# Substitutions in an antibody against a Streptomyces PASTA domain

The surface this antibody Fv covers is mostly loop, with a short strand and part of a helix. It belongs to a PASTA domain-containing protein from Streptomyces. All structures and binding effects here are computed, not measured in a laboratory.

Target: MLNGSKFKISFAGLDLDFAQRLLLKSRLELGTVSKEDCGKDGKPGSVIAVDPHSPKTVSIGDTINLTLCAG

Starting design: VH: QVHLEESGGGLVKPGGSLRLSCVASGFTFSDYDMSWIRQAPGKGLEWLSYIDEESEVISNADSMKGRFTISRDNARSSLYLQVHSLRVEDTAVYYCARVAWILNGIDPALDHWGQGTLVTVSS VL: QSALTQPPSASGTPGQRVTISCSGSSSDLEGAPVHWYQQLPGTAPKLLIYSNYRRPSGVPDRFSGSRSGTSASLAISGLRSEDEADYYCAAWDNLLNAFVFGTGTKVTVL

Predicted complex (target, then binder):
């Protein structure tokens, strides 16, 4: 499935542990991890943004920056 | 208003071929990923194929295995599904749908669907 | 093709609350947002709930979604005859680069 070609990937709703597992499975690298206020409806610790993001495709070896919900 | 209109369905004999089309309007077609989904009479939804905005990422269900080919023409705001070697079990309504990557681009959803086009495979 | 599991049917009388479950394998769908689609008789599916609980503009607040672990739920409160439809959950599968649909639930208003 995931080989040397480009692909699309969703991190929505994952906590950091599951996001890191997904990065490993997808042969992607973890970049920066930051936290931002996500309001009372957000789940603390969950991924609420990535960079790069859709519609941008990613390739094996790309670095993905994550923004987590601080609460 | 986002609008998707499928066409190209009809009655075809087993082993036949059809080209399904989906014409988009009311949005910038080239900014969106697209998908085909089908529904056999009285059955549930079955995802068939996915294509990204630049045709760089294409995914197909195992049920399509070499018989169906997704493509798009961004200049004509059109999505296509070429179907070959049709079987009776391919009888279904075929839907095109727009894929939106919502929540800051991280959560994909099929946010708008066409009305569907009926393919009937019968001898 | 893998599918998310839903009960085949659910029913209620007008004014009641009906819930529909949606479950799949824990490793494939853990954390993945679940979307819900309503398909009225003879029509195309329509996005009803996205990202577990969010409502698109025009969807009444008597429709609500929730998520617990690998299971998701759609609730219809104040059931009305126009809610008689098929309901499907869906999620994105990163392994397949594809959507996975639930098996569908037919809601009948008695």
């Amino acid at each position: 499935m995931l080989n040397g070609s480009k692909f699309k990937i969703s991190f929505a709703g994952l906590d950091l542990d599951f996001a890191q597992r997904l990065l490993l499975k997808s042969r992607l690298e973890l970049g920066t991890v930051s936290k931002e206020d996500c309001g009372k409806d957000g789940k603390p610790g969950s991924v609420i943004a990535v960079d790069p993001h859709s519609p941008k495709t990613v390739s094996i070896g790309d670095t993905i920056n994550l923004t987590l919900c601080a609460g | 208003q986002v609008h998707l209109e499928e066409s190209g369905g009809g009655l075809v004999k087993p082993g036949g071929s059809l080209r399904l089309s989906c014409v988009a309007s009311g949005f910038t077609f080239s900014d969106y990923d697209m998908s085909w989904i089908r529904q056999a009479p009285g059955k549930g939804l079955e995802w068939l194929s996915y294509i990204d905005e630049e045709s760089e990422v294409i995914s197909n269900a195992d049920s399509m295995k070499g018989r169906f080919t997704i493509s798009r023409d961004n200049a004509r705001s059109s999505l296509y599904l070429q179907v070959h070697s049709l079987r009776v079990e391919d009888t279904a309504v075929y839907y095109c749908a727009r894929v939106a990557w919502i929540l800051n681009g991280i959560d994909p959803a099929l946010d708008h669907w066409g009305q569907g086009t009926l393919v009937t495979v019968s001898s | 093709q893998s599918a998310l599991t839903q009960p085949p049917s659910a029913s209620g009388t007008p004014g009641q609350r009906v819930t529909i479950s949606c479950s799949g394998s824990s490793s494939d769908l853990e954390g993945a947002p679940v979307h819900w689609y309503q398909q009225l008789p003879g029509t195309a599916p329509k996005l009803l709930i996205y990202s577990n609980y969010r409502r698109p503009s025009g969807v009444p607040d008597r429709f609500s979604g929730s998520r617990s672990g690998t299971s998701a739920s759609l609730a219809i409160s104040g059931l009305r005859s126009e809610d008689e439809a098929d309901y499907y959950c869906a999620a994105w599968d990163n392994l397949l680069n594809a959507f996975v649909f639930g098996t569908g639930t037919k809601v009948t208003v008695l």

H: and L: mark the binder's heavy and light chains, each numbered sequentially; unprefixed residues are the target's. Each candidate is built on the incumbent, the best design so far, and replaces it only if predicted to bind better.

## 1. L:L95Q + L:N97Q

In CDR-L3, L:Leu95 grazes Met1 and L:Asn97 rests against it. Would this candidate bind less well than the starting design?

Prediction: No, better, and it becomes the incumbent. L:Gln95 finds no stable partner, while L:Gln97 meets Phe7 and Lys8 and hydrogen-bonds to the Lys8 backbone. Glutamine's longer reach may help, though neither substitution is tested alone.

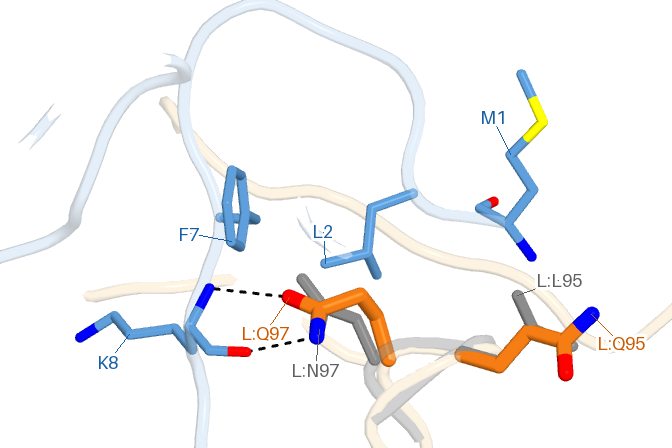
L:N97Q + L:L95Q near Met1, Phe7 and Lys8, with old side chains gray, new ones orange and target residues blue. The close-ups each come from a single predicted structure, whose polar contacts are dashed; the text counts only contacts that most of the models share.

## 2. L:P33E

L:Pro33, in CDR-L1, lies against Ala12. Is this candidate going to bind worse?

Prediction: Yes, worse. Glutamate touches Ala12 and Gly13, which offer no countercharge. Elsewhere, H:Gly105 loses its hydrogen bond to Ser54 and L:Asn94 leaves Leu22, suggesting a disturbed fit.

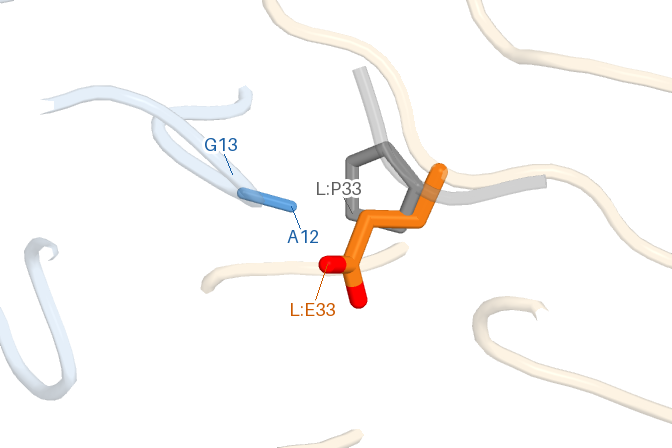
L:P33E beside Ala12 and Gly13.

## 3. L:P33D

The same proline against Ala12 becomes aspartate. Is this change favourable for binding?

Prediction: No, strongly unfavourable. No reliable binding arrangement emerges. The shorter acid may hold its charge even closer to this uncharged loop.

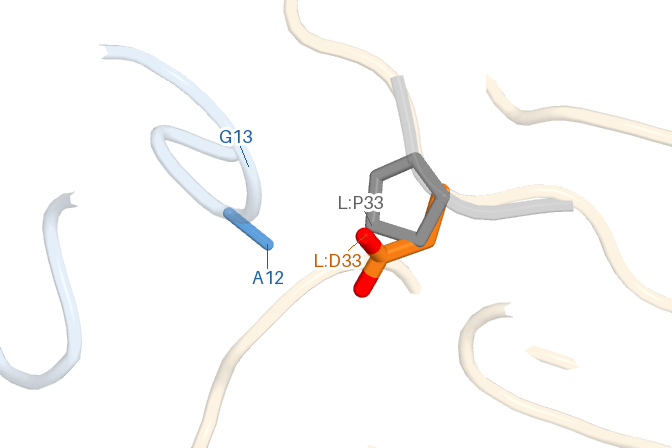
L:P33D overlaid on the incumbent's pose, beside Ala12 and Gly13.

## 4. H:G105S + L:D28R

H:Gly105, in CDR-H3, shares a backbone hydrogen bond with Ser54; L:Asp28, in CDR-L1, forms a salt bridge with helical Lys25. Does this pair compromise recognition?

Prediction: Yes, recognition is compromised. Both interactions disappear, and serine only brushes Pro55. Arginine may be repelled by Lys25, and the loop may need glycine's flexibility.

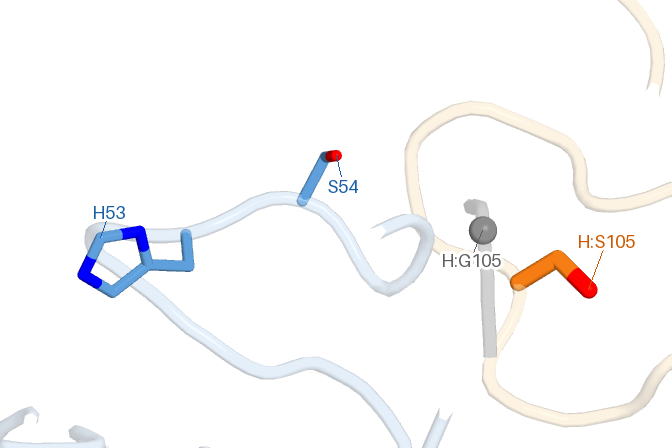
H:G105S near His53 and Ser54.

## 5. H:N104G + L:D28N + L:Q97E

H:Asn104 skims Ile48 and His53, L:Asp28 pairs with Lys25, and L:Gln97 engages Phe7 and Lys8. Would this candidate bind less well than the incumbent?

Prediction: Yes, far less well. Its placement is uncertain, so the cause is too. Asparagine cannot form a salt bridge, and glutamate lacks glutamine's hydrogen-bond donor.

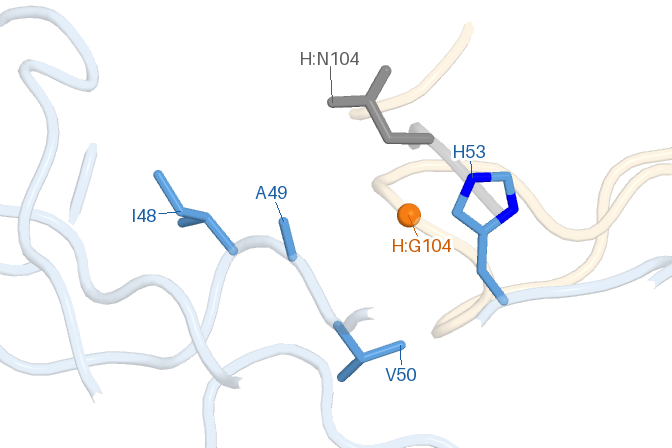
H:N104G near Ile48, Ala49, Val50 and His53.

## 6. H:W101Y + L:W92S + L:Q97N

H:Trp101 covers Lys8, Ile9, Ser10 and Ser54. L:Trp92 lightly touches Lys8 and Ser10, and L:Gln97 bonds to the Lys8 backbone. Is binding going to be worse?

Prediction: Yes, far worse, with no dependable model of the complex. Shrinking three side chains around Lys8 plausibly removes too much support.

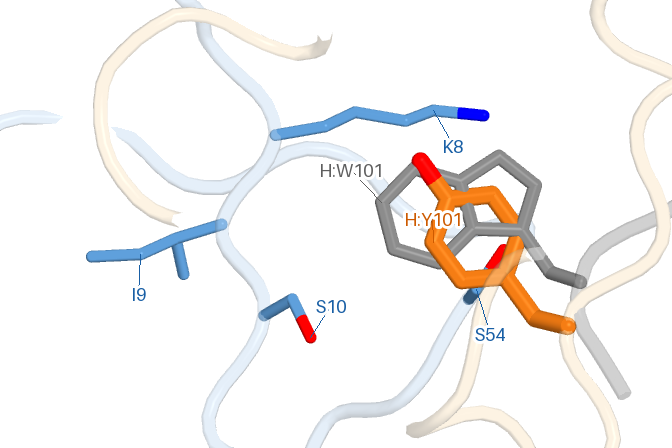
H:W101Y beside Lys8, Ile9, Ser10 and Ser54.

## 7. H:I106K

H:Ile106 bonds through its backbone to Ser10 and nestles against Ala12 and the strand Ile48, Ala49 and Val50. Is lysine favourable here?

Prediction: No, unfavourable. Lysine keeps the Ser10 bond and adds one to the Ile48 backbone, but loses Ala49 and Val50. This nonpolar patch probably suits a hydrocarbon better than a charge.

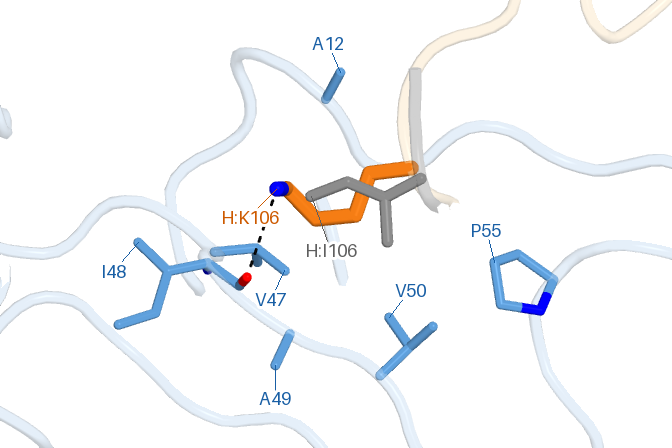
H:I106K near Ala12 and Val47 through Val50.

## 8. L:N94T + L:Q95V

L:Asn94 contacts Ile9, Ser10 and Leu22 and bonds to the Ser10 backbone; L:Gln95 has no settled partner. Does this pair compromise recognition?

Prediction: Yes, recognition suffers. Threonine keeps the bond but loses packing with Ser10, while valine reaches Lys25. Adjacent beta-branched residues may constrain the loop.

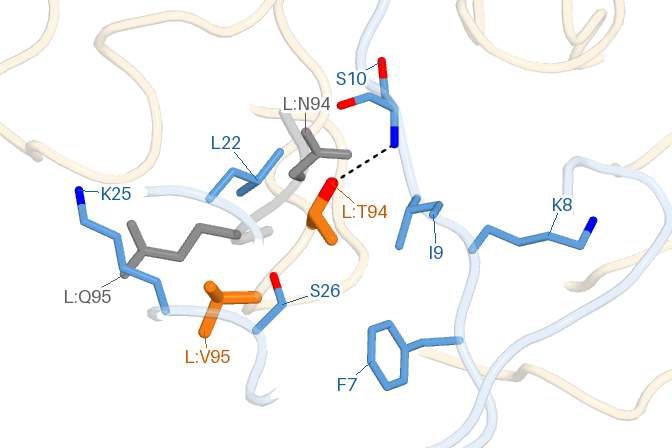
L:N94T + L:Q95V near Ile9, Ser10, Leu22 and Lys25.

## 9. H:E53D + H:N104G + L:Q97N

H:Glu53, in CDR-H2, forms a salt bridge with Lys8. H:Asn104 skims Ile48 and His53, and L:Gln97 holds Phe7 and Lys8. Would this candidate bind less well?

Prediction: Yes, less well. The bridge and the bond to the Lys8 backbone vanish, and glycine only grazes His53. Aspartate and asparagine may simply be too short.

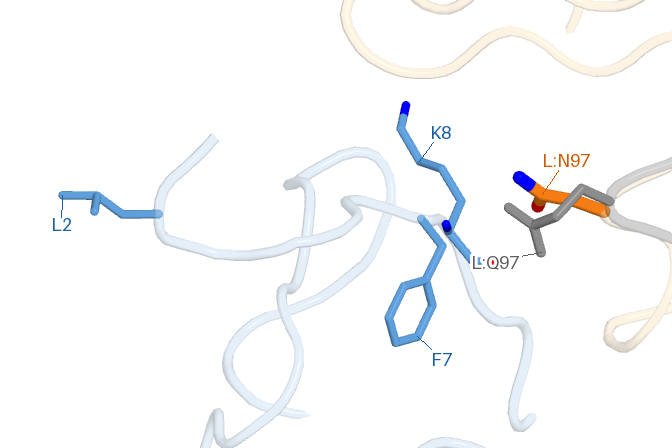
L:Q97N near Leu2, Phe7 and Lys8.

## 10. H:G105M + H:I106E + H:D107N

H:Gly105 bonds to Ser54, H:Ile106 covers Ala12 and the strand, and H:Asp107 adjoins Ala12. Is binding going to be worse?

Prediction: Yes, worse. Methionine loses the Ser54 bond, while asparagine stays with Ala12. Glutamate bonds to Ser54 but leaves Ala12, Ile48 and Ala49, probably a poor trade.

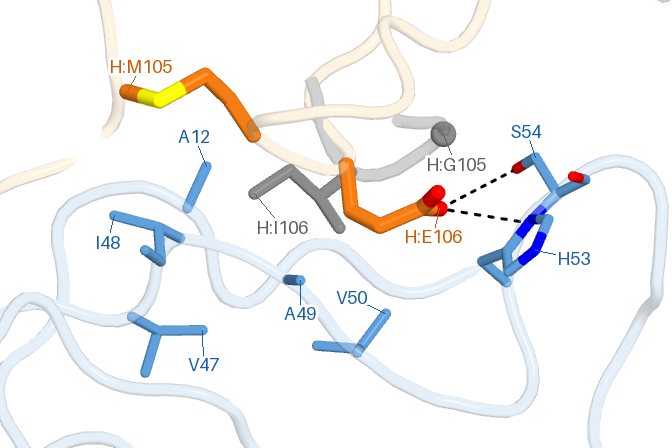
H:I106E + H:G105M near Ala12, Ile48, Val50 and Ser54.

## 11. H:L103Y

H:Leu103, in CDR-H3, makes slight contact with Ile48. Is tyrosine a favourable change?

Prediction: Neutral, so the incumbent stays. The ring sits more fully against Ile48, and H:Asn104 bonds to that residue's backbone. Losing the bond between H:Gly105 and Ser54 may cancel these gains.

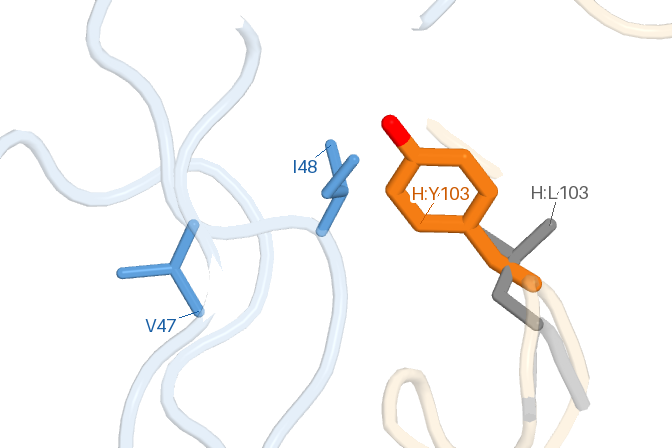
H:L103Y beside Val47 and Ile48.

## 12. L:P33A

L:Pro33 still rests against Ala12. Does alanine compromise recognition?

Prediction: No, recognition improves, giving a new incumbent. Alanine keeps the contact and adds a backbone hydrogen bond with Ala12, as does H:Ile106. Unlike proline, alanine has a backbone NH, and unlike the acids it is small and neutral, which likely allows a closer approach.

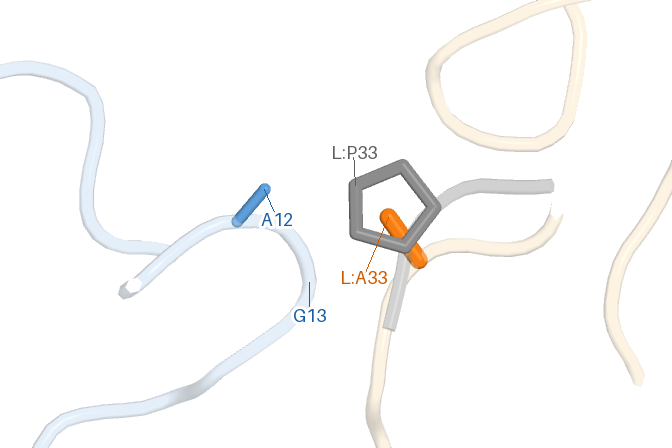
L:P33A beside Ala12 and Gly13.

## 13. L:D28I + L:Q95I + L:Q97N

In the incumbent, L:Asp28 and L:Gln95 both meet Lys25, while L:Gln97 engages Phe7 and Lys8. Would this candidate bind less well?

Prediction: Yes, far less well. Neither isoleucine keeps hold of the target, and asparagine retains only the bond to the Lys8 backbone. Losing the Lys25 salt bridge probably contributes.

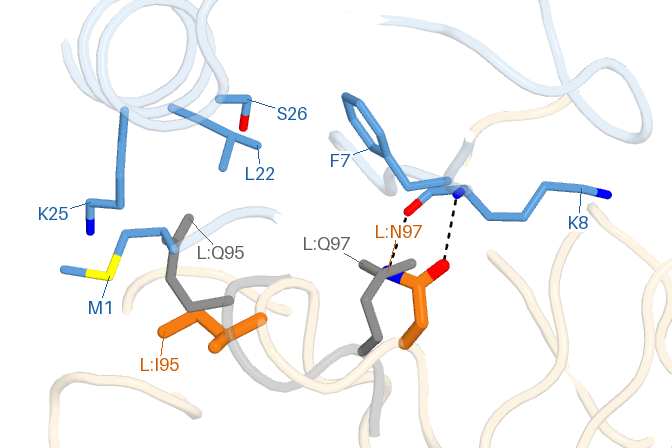
L:Q97N + L:Q95I near Phe7, Lys8 and Lys25.

## 14. H:Y32Q + H:N104A + H:D107Y

H:Tyr32, in CDR-H1, has no lasting target contact. H:Asn104 now bonds to the Ile48 backbone, and H:Asp107 adjoins Ala12. Is binding going to be worse?

Prediction: Yes, far worse. Alanine trades the bond for contact with Ala49. Tyrosine touches Ala12, but L:Ala33 loses it, and L:Asp28 loses Lys25. The bulky ring may push the light chain away.

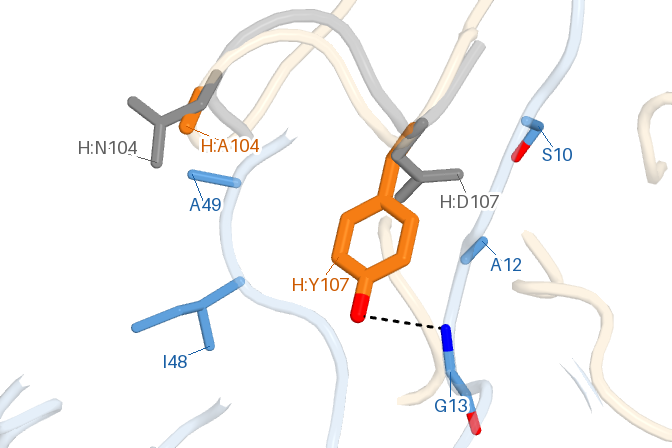
H:N104A + H:D107Y near Ala12, Ile48 and Ala49.

## 15. H:E56L + L:G31S + L:A33V

H:Glu56 forms a salt bridge with Lys6, L:Gly31 skims Ala12 through Leu14, and L:Ala33 bonds to Ala12. Is this combination favourable?

Prediction: No, unfavourable. Leucine touches Lys6 without the bridge, and serine's contacts resemble glycine's. Valine loses the Ala12 backbone bond, perhaps through its extra bulk.

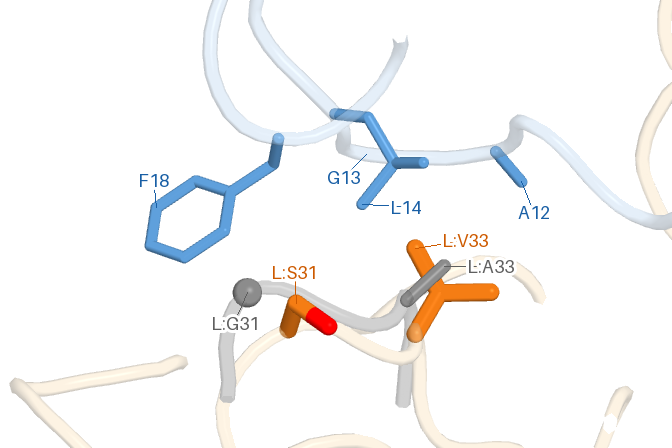
L:A33V + L:G31S near Ala12, Gly13, Leu14 and Phe18.

## 16. H:D107A

H:Asp107 lies against Ala12. Does alanine compromise recognition?

Prediction: Yes, recognition is compromised. Alanine only brushes Ser10 and Ala12. Lost packing may matter, or aspartate may help shape its own loop.

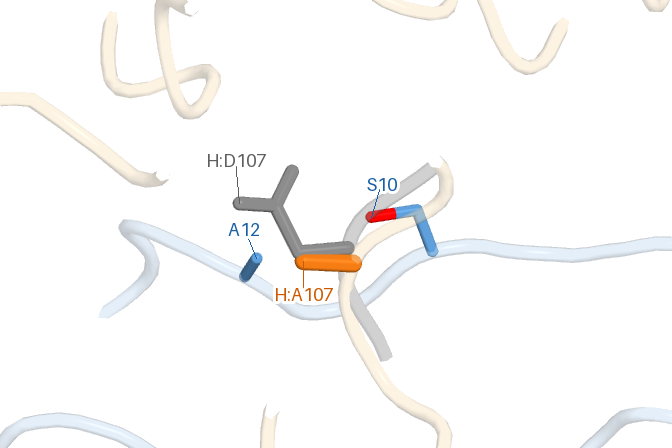
H:D107A near Ser10 and Ala12.

## 17. H:A100D + H:I106L + L:D93E

H:Ala100 and L:Asp93 have no stable target partners. H:Ile106 bonds through its backbone to Ser10, Phe11 and Ala12, and contacts Val47, Ile48 and Val50. Would this candidate bind less well?

Prediction: No, better, and all three substitutions enter the incumbent. Leucine adds Ala49 but loses the Phe11 bond, and the new acids stay off the target. Fuller nonpolar coverage is plausible, but the credit cannot be divided.

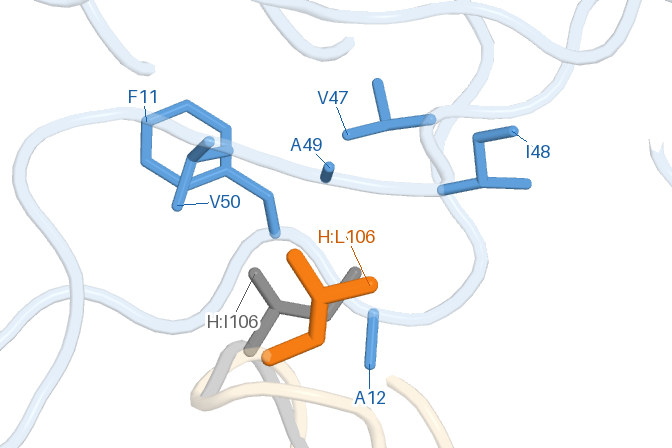
H:I106L near Phe11, Ala12 and Val47 through Val50.

## 18. H:E56V + H:L106T

H:Glu56 now rests against Lys6 and hydrogen-bonds to Thr57; H:Leu106 spans Ala12 and Val47 through Val50. Is binding going to be worse?

Prediction: Yes, worse. Valine loses the Thr57 bond. Threonine restores the Phe11 bond but gives up Val47 and Ile48, and is probably too small and polar for this patch.

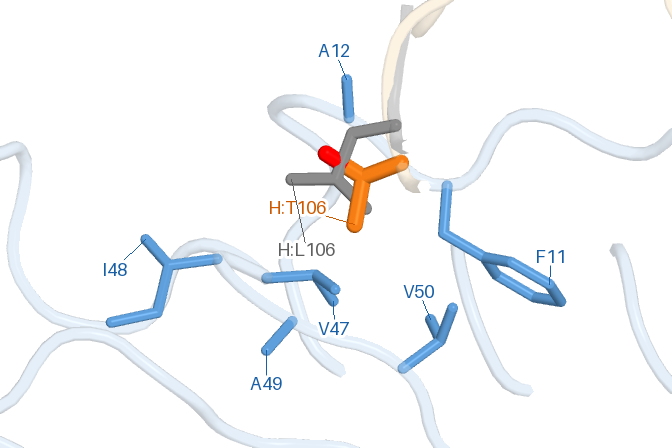
H:L106T near Phe11, Ala12 and Val47 through Val50.

## The final design

Candidate 17 is the best overall, carrying H:A100D + H:I106L + L:P33A + L:D93E + L:L95Q + L:N97Q. It is predicted to bind far better than the start, with a confidently modelled interface in which L:Gln95 also hydrogen-bonds to Met1 and Ser26.

Final design: VH: QVHLEESGGGLVKPGGSLRLSCVASGFTFSDYDMSWIRQAPGKGLEWLSYIDEESEVISNADSMKGRFTISRDNARSSLYLQVHSLRVEDTAVYYCARVDWILNGLDPALDHWGQGTLVTVSS VL: QSALTQPPSASGTPGQRVTISCSGSSSDLEGAAVHWYQQLPGTAPKLLIYSNYRRPSGVPDRFSGSRSGTSASLAISGLRSEDEADYYCAAWENQLQAFVFGTGTKVTVL

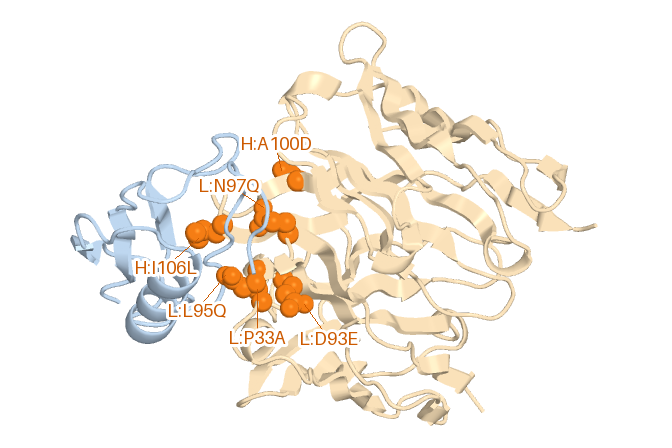
The final complex, with target pale blue, binder pale orange and side chains that differ from the start as orange spheres.

## What this target wants

The predictions favour a medium-sized aliphatic residue at H:106, covering Ala12 and Val47 through Val50. They also favour small, neutral alanine at L:33 and retaining aspartate at H:107, both against Ala12.

Other preferences rest on combined substitutions or on contacts alone. The best model keeps acids at H:33 and H:53 for Lys8, at L:28 for Lys25, and at H:56 near Lys6 and Thr57. H:Trp101 covers Lys8 through Ser10, while the amides of L:Asn94 and L:Gln97 sit where the target's backbone offers hydrogen bonds.

The predictions argue against charge at H:106, acids at L:33 and, less certainly, replacing H:Gly105, removing the acid at L:28 or shortening the side chains that reach Lys8.